# Fitting a helical minibinder to Gar1

A phenylalanine sits in a short loop between two strands of Gar1, an H/ACA RNA-protein complex protein from Caldisphaera. Beside it runs a hydrophobic patch bordered by charged side chains, which a 94-residue minibinder meets mainly through its third helix. The structures here are computed, and every effect on binding is a prediction drawn from them, not a measurement.

Target sequence: MYNKKGEVLLPVPSNKKLELLGKPRNIIFNYILVNIENKGLKLKINSNVYDSKFNLIGKISDIIGNVNKPYAVVKLSKDKINMNDVFFVEVKRYWNRYHKR

Starting binder: MLEEGEKVKKKFENLDVKDKEEKKKLIKLLEDFMKKLKEFAKENDKEDYLPDIKFFAYSIRDVIEEIKDDEEFKKEILELIDGLLKLIKEDLNQ

Folding the sequences together gives this model.
Amino acid sequence: MYNKKGEVLLPVPSNKKLELLGKPRNIIFNYILVNIENKGLKLKINSNVYDSKFNLIGKISDIIGNVNKPYAVVKLSKDKINMNDVFFVEVKRYWNRYHKR
Amino acid sequence: MLEEGEKVKKKFENLDVKDKEEKKKLIKLLEDFMKKLKEFAKENDKEDYLPDIKFFAYSIRDVIEEIKDDEEFKKEILELIDGLLKLIKEDLNQ
């Protein structure tokens, strides 16, 4: 969700932004498997994951599947998850300008 | 494959939750079944389901590490096995 200027409305640090992750595929216990629907997304383990209302729901635990069809495993920090929702993941802006060695 | 999974489920249904050695033995049996299921999916050109199978394997580790209530442990494992049986019945066919 963005304001009229296209900025993220959440209290996210200025060096971070939210990118589309995708829709949930399956949930078991404290883990949820998420289809990665953002082609070209560079996921990092432990990145924060948010629901469509931009509430924190958990963190990236693993990335599985093949390079052409990857999936994200998210370890949930909440008990209730809407399986019809769409999730977003926090990424660092400097991936767009500066690459860590 | 379905018949093998049903046998594993019945062994977990009969688990004495206070018997730690039986729990370890049955978890190993389930892990061995999951390995066979992964190989079965590959042999039947069902590699699209390998992420689901690996995801079920993650759930076993979480149950072992985070659930201290033995009856909740048994419940969560049985629900995982039910998910695997549904996957086999509907998508992988035996």
């Amino acid at each position: 969700m963005y304001n009229k200027k296209g900025e993220v409305l959440l209290p996210v640090p200025s060096n971070k932004k939210l990118e589309l992750l995708g829709k949930p595929r399956n949930i078991i216990f404290n883990y949820i498997l998420v289809n990665i629907e953002n082609k070209g997304l560079k996921l990092k383990i432990n990145s924060n994951v948010y629901d469509s209302k931009f509430n924190l729901i958990g963190k990236i635990s693993d990335i599985i599947g093949n390079v052409n069809k990857p999936y994200a495993v998210v370890k949930l920090s909440k008990d209730k998850i809407n399986m019809n929702d769409v999730f977003f993941v926090e990424v660092k802006r400097y991936w767009n300008r500066y690459h860590k060695r | 494959m379905l018949e093998e999974g049903e046998k594993v489920k019945k062994k977990f249904e009969n688990l004495d939750v206070k018997d730690k050695e039986e729990k370890k033995k049955l978890i190993k049996l389930l892990e061995d079944f999951m390995k066979k299921l992964k190989e079965f999916a590959k042999e039947n050109d069902k590699e699209d389901y390998l992420p689901d199978i690996k995801f079920f394997a993650y759930s076993i580790r979480d149950v072992i590490e985070e659930i201290k209530d033995d009856e909740e442990f048994k419940k969560e494992i049985l629900e995982l096995i039910d998910g695997l049986l549904k996957l086999i019945k509907e998508d992988l066919n035996q």

Each variant is made from, and compared with, the best design so far, called the reference.

## The edges of the patch

The first variant swaps binder tyrosine 49 to glutamate and isoleucine 67 to tryptophan. Tyr49 grazes target Arg25, while Ile67 rests on the target's loop phenylalanine, Phe29. The pair ranks worse. The model cannot place this binder with confidence, and neither swap can be singled out.

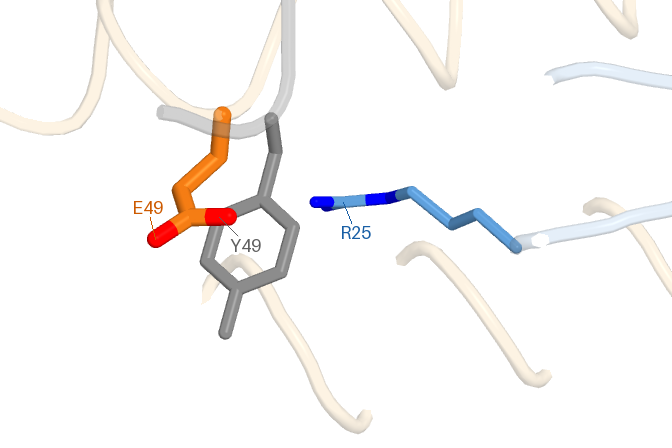
Tyrosine 49 to glutamate near target Arg25, overlaid on the reference pose, with the old side chain gray, the new one orange and target residues blue. Dashes in these pictures mark polar contacts in a single prediction; the text follows the consensus of the predictions, so the two can differ.

Binder proline 51, which lies against target Ile64 and Tyr71, is changed to tyrosine. Predicted affinity decreases. No reliable pose emerges, perhaps because the large ring does not fit where the compact proline sits.

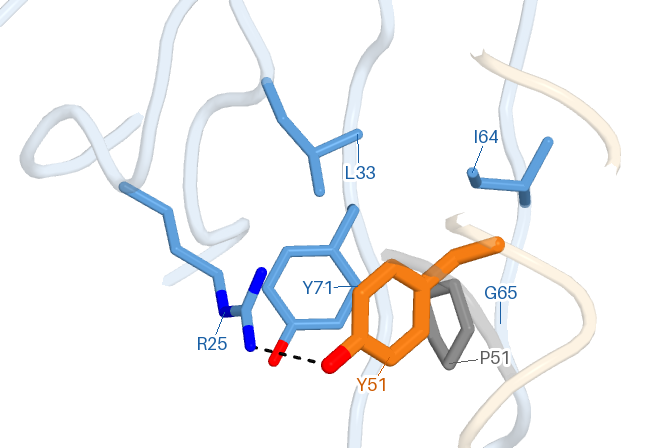
Proline 51 to tyrosine, with target Arg25, Leu33, Ile64 and Tyr71.

## The hydrophobic center

Binder phenylalanine 55 to aspartate replaces a ring that touches target Asn26, Ile27, Ile28, Tyr31, Ile32, Leu33 and Val73. The swap is computed to be unfavorable, and the binder's placement becomes uncertain. Burying a carboxylate among mostly nonpolar groups probably strips it of water with little in return.

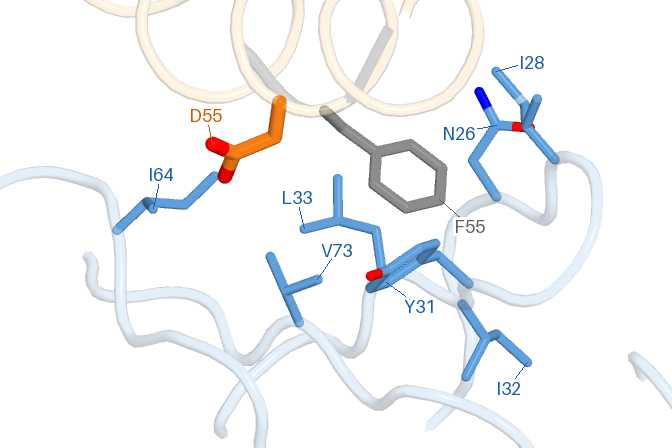
Phenylalanine 55 to aspartate, overlaid on the reference pose, among target Ile28, Tyr31, Leu33 and Val73.

The next variant swaps binder phenylalanine 55 to leucine and phenylalanine 56 to tryptophan. Phe55 covers that same cluster, and Phe56 touches only target Ile28. This design ranks far better and becomes the reference, carrying both swaps forward.

Leu55 keeps all of the ring's partners except Ile27, and Trp56 stays on Ile28. Nearby, binder Pro51 reaches target Leu33, binder Asp52 gains a hydrogen bond to target Asn26, and binder Ser59 trades packing on Ile28 for a hydrogen bond to its backbone. A smaller hydrophobic residue at 55 may let the helix settle more closely, but the gain cannot be assigned to either swap alone.

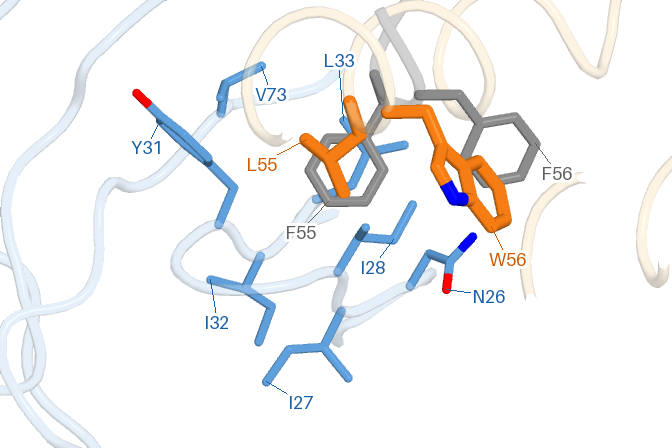
Phenylalanine 55 to leucine and phenylalanine 56 to tryptophan, with target Ile28, Tyr31, Leu33 and Val73.

## Charged side chains flanking the center

Binder aspartate 52 to glutamate lengthens a side chain that forms a salt bridge with target Arg25 and a hydrogen bond with Asn26. Predicted affinity decreases sharply. Glu52 keeps both interactions and adds packing on Asn26, while binder Glu76 slips off target Phe29. These contacts do not explain so large an effect.

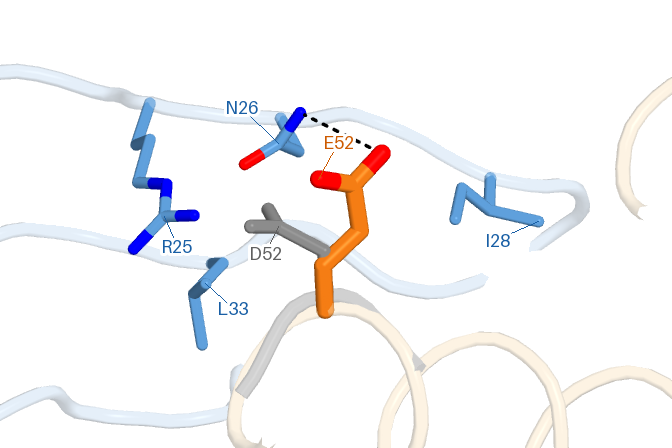
Aspartate 52 to glutamate, with target Arg25, Asn26, Ile28 and Leu33.

Swapping binder lysine 54 to glycine removes a side chain that lies along target Ile64. By the model, the variant is far less likely to bind. Gly54 only brushes Ile64, binder Leu55 leaves target Ile32, and the salt bridges from binder Asp48 and Glu66 to target Lys69 and Lys75, respectively, disappear. Glycine probably costs both packing and helix stability.

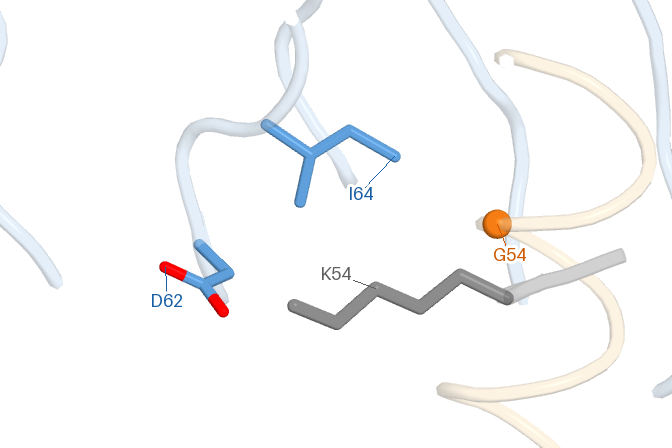
Lysine 54 to glycine, beside target Asp62 and Ile64.

## Around the Phe29 loop

Binder valine 63 to glycine comes together with glutamate 66 to aspartate. Val63 contacts target Phe29, and Glu66 pairs with target Lys75. The variant ranks worse. Gly63 hardly reaches the ring, and the shorter Asp66 has no lasting partner. Phe29 exchanges binder Asp62 and Ile67 for binder Phe73, Ile77 and Leu80, which suggests a shifted fit, though the two swaps' effects cannot be separated.

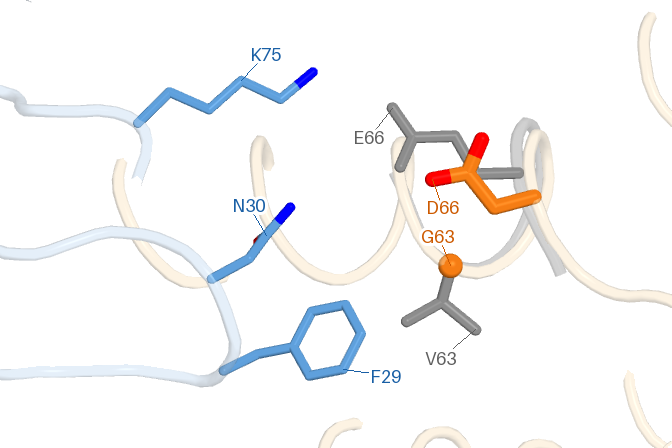
Valine 63 to glycine and glutamate 66 to aspartate, with target Phe29, Asn30 and Lys75.

Another variant swaps binder aspartate 62 to valine and isoleucine 67 to arginine. Both original residues touch target Phe29, and the aspartate also packs against target Tyr31, hydrogen-bonds to Asn30 and Tyr31, and pairs with Lys75. The combination is computed to be strongly unfavorable, with no dependable pose. Losing the polar network, putting a charge beside Phe29, or both could be responsible.

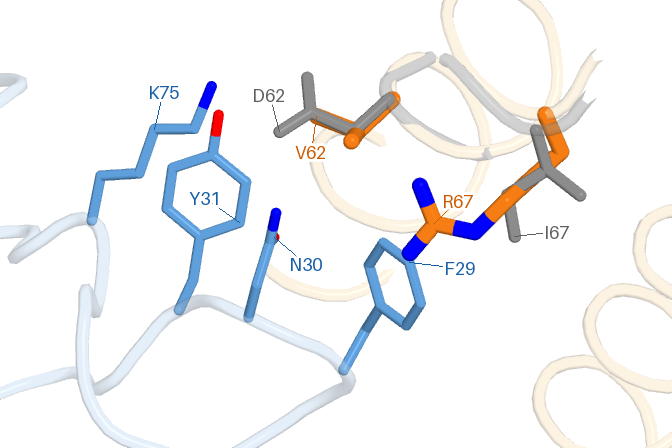
Binder aspartate 62 to valine and isoleucine 67 to arginine, overlaid on the reference pose, with target Phe29, Asn30, Tyr31 and Lys75.

## The strand from Arg25 to Ile28

Binder tryptophan 56 to tyrosine changes the ring resting on target Ile28. Predicted affinity increases, and this variant becomes the reference, with Leu55 and Tyr56. Tyrosine still covers Ile28, while binder Leu55 loses its contact with target Asn26. A single six-membered ring may fit more comfortably, although the contacts show no clear cause.

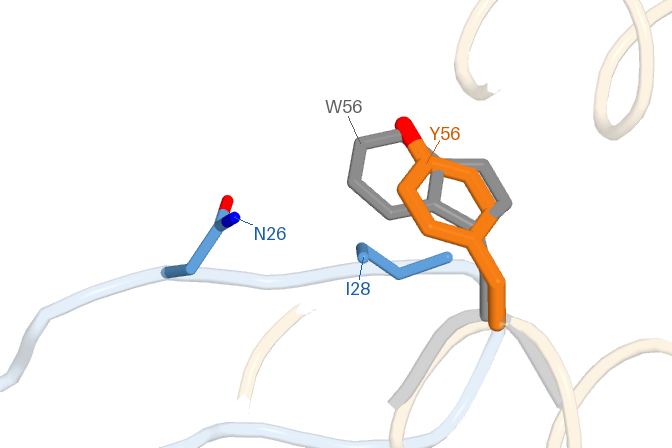
Tryptophan 56 to tyrosine, with target Asn26 and Ile28.

Binder aspartate 52 to glutamate now appears with lysine 54 to leucine. Asp52 engages target Arg25 and Asn26, and in this reference Lys54 both lies on target Ile64 and forms a salt bridge with target Asp62. The pair ranks far worse.

Glu52 keeps only Arg25, and Leu54 only Ile64, although binder Lys38 picks up target Asp62. Binder Leu55 shifts from target Val73 toward Asn26 and Ile27, and binder Asp48 loses a backbone hydrogen bond to Arg25. Glutamate alone was already unfavorable, so leucine's share is unclear.

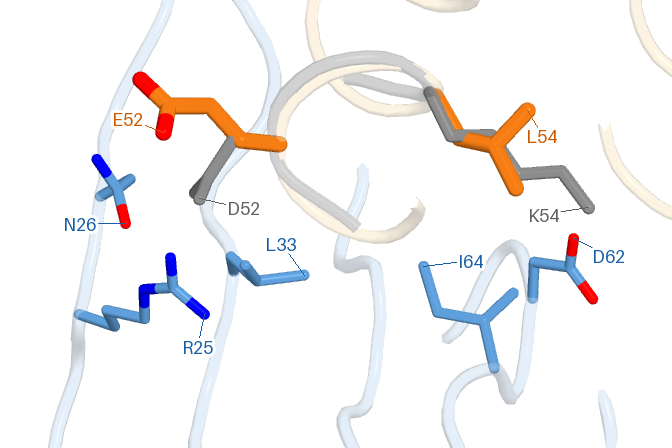
Aspartate 52 to glutamate and lysine 54 to leucine, with target Arg25, Asn26, Asp62 and Ile64.

Binder aspartate 52 to tyrosine puts a ring in place of the partner of target Arg25 and Asn26. The model finds binding much less likely and gives no trustworthy placement. The ring may be too bulky for this polar edge.

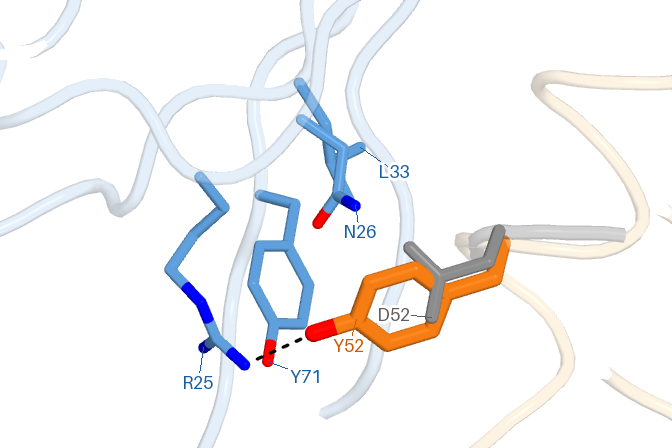
Aspartate 52 to tyrosine, with target Arg25, Asn26, Leu33 and Tyr71.

Over target Ile28, the next swap takes binder tyrosine 56 to histidine. It ranks worse. His56 still touches Ile28, and binder Leu55 adds contacts with target Asn26 and Ile27. The smaller, more polar ring is probably a poorer cover for isoleucine.

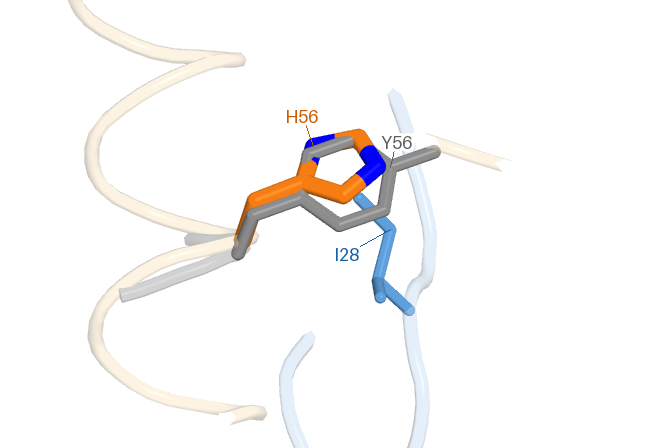
Tyrosine 56 to histidine, against target Ile28.

## The rim of the interface

Binder glutamate 47 to glycine alters a residue with no persistent target contact. Predicted affinity is essentially unchanged, and the reference stays. Gly47 finds no partner either, consistent with a position outside the interface.

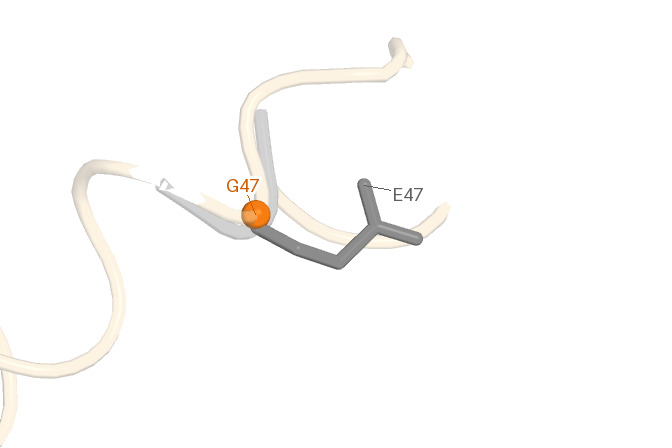
Glutamate 47 to glycine, with no target residue close enough to draw.

The same swap, glutamate 47 to glycine, is then joined by leucine 80 to isoleucine in the binder's fourth helix, where Leu80 skims target Ile28 and Phe29. This variant ranks about level and is not kept. Binder Ile80 and Tyr56 now meet Phe29 as binder Asp62 and Val63 leave it. Target Ile28 gains a contact with binder Asp52 but loses its hydrogen bond from Ser59. The gains and losses may cancel.

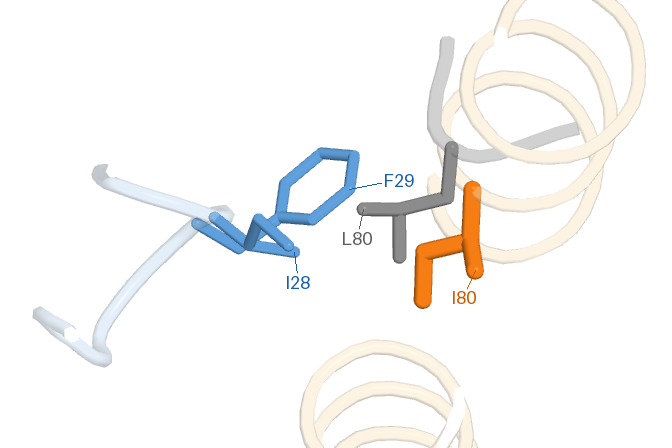
Leucine 80 to isoleucine, with target Ile28 and Phe29.

Binder aspartate 52 to glutamine removes the charge from the residue that bonds to target Arg25 and Asn26. The swap is computed to be roughly neutral, and Asp52 is retained. Gln52 simply leans on Asn26, so the salt bridge appears dispensable. Because glutamine is about as long as glutamate, length alone cannot explain glutamate's penalty. A charge held farther out may be the problem.

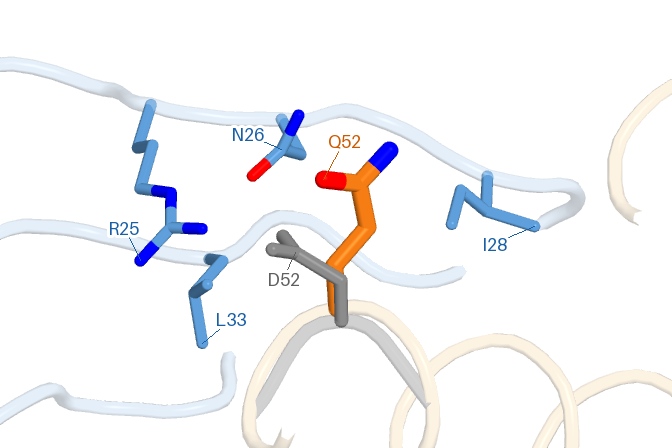
Aspartate 52 to glutamine, with target Arg25, Asn26, Ile28 and Leu33.

## Target Asp62 and Phe29

Binder tyrosine 58 to tryptophan enlarges a ring that sits against target Tyr31, Asp62 and Val73 and hydrogen-bonds to that aspartate. Predicted affinity decreases steeply. Trp58 keeps the packing but loses the hydrogen bond, suggesting that the tyrosine hydroxyl matters, though added bulk may also contribute.

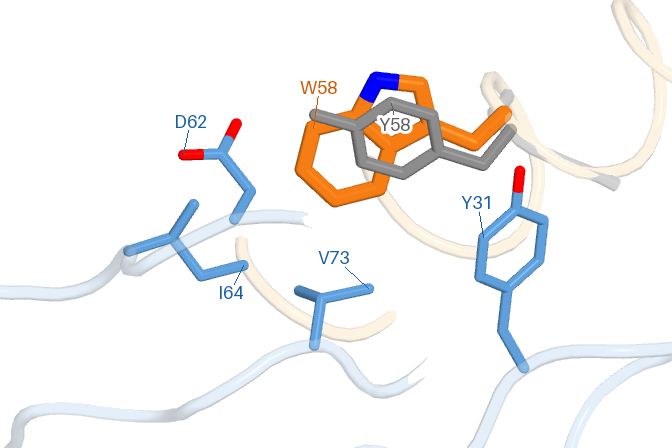
Tyrosine 58 to tryptophan, with target Tyr31, Asp62, Ile64 and Val73.

Binder valine 8 to isoleucine is paired with glutamate 76 to lysine. Val8 has no stable target contact, and Glu76 only grazes target Phe29. By the model, binding is about as likely as before, and neither swap is kept. Ile8 stays out of contact, while Lys76 settles on Phe29 as binder Asp62 and Ile67 leave it, apparently an even trade.

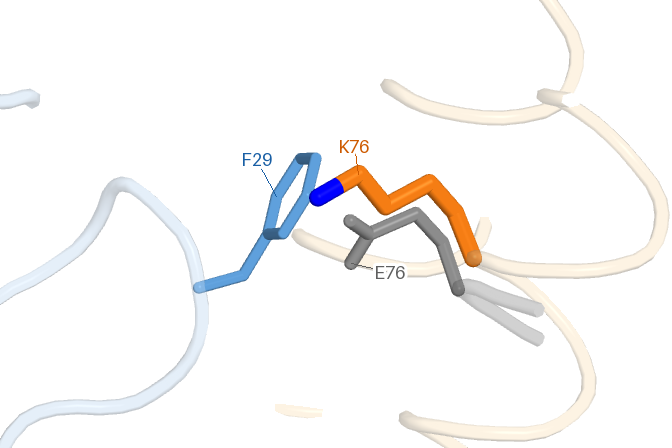
Glutamate 76 to lysine, beside target Phe29.

Binder lysine 54 to leucine is combined with glutamate 76 to tyrosine. Lys54 engages target Asp62 and Ile64, while Glu76 lies at the fringe of target Phe29. The variant ranks far worse. Tyr76 reaches Phe29 and Leu54 keeps Ile64, but the salt bridge is gone. Again binder Leu55 leaves target Val73, and binder Asp48 loses its backbone bond to target Arg25. This shared pattern points to the loss of lysine, although leucine is never tested alone.

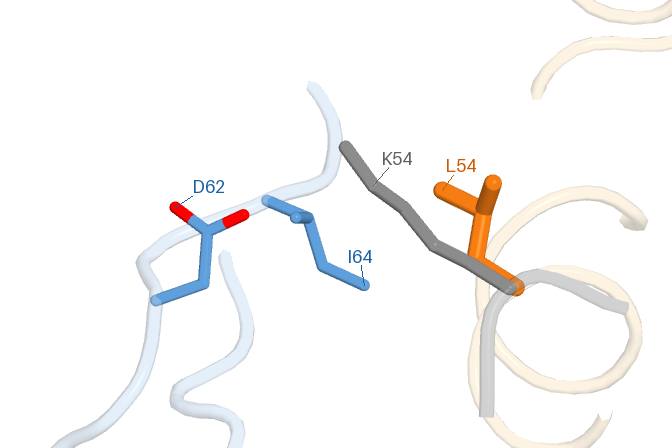
Lysine 54 to leucine, with target Asp62 and Ile64.

## The whole interface

The best design carries phenylalanine 55 to leucine and phenylalanine 56 to tyrosine. It ranks far better than the start, and its interface is predicted with confidence.

Final binder: MLEEGEKVKKKFENLDVKDKEEKKKLIKLLEDFMKKLKEFAKENDKEDYLPDIKLYAYSIRDVIEEIKDDEEFKKEILELIDGLLKLIKEDLNQ

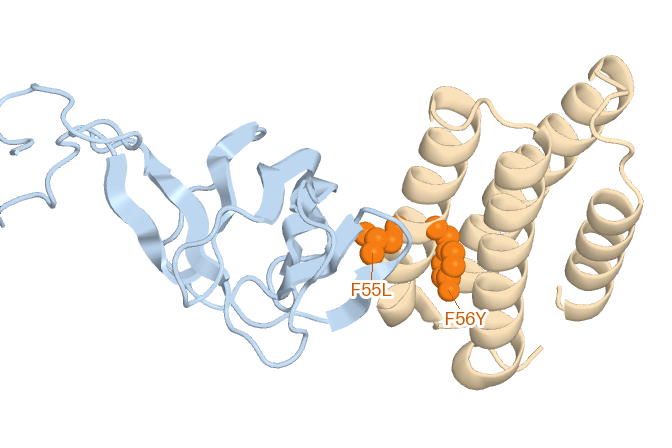
The final complex, with the target pale blue, the binder pale orange and the side chains that differ from the start as orange spheres.

The predictions favor a binder whose third helix places leucine at 55 in Gar1's hydrophobic cluster and tyrosine at 56, in preference to tryptophan or histidine, on target Ile28. They favor keeping binder Lys54 and Tyr58, each of which combines packing with a polar bond to target Asp62. Binder position 51 suits compact proline, and 52 accepts aspartate or glutamine. Around target Phe29 and Lys75, binder Asp62, Val63, Glu66 and Ile67 are best retained, though that evidence comes from paired swaps. Binder positions 8, 47, 76 and 80 show some tolerance but no predicted gain.

The model disfavors aspartate at 55, tyrosine at 51 or 52, glutamate at 52, glycine and probably leucine at 54, and tryptophan at 58.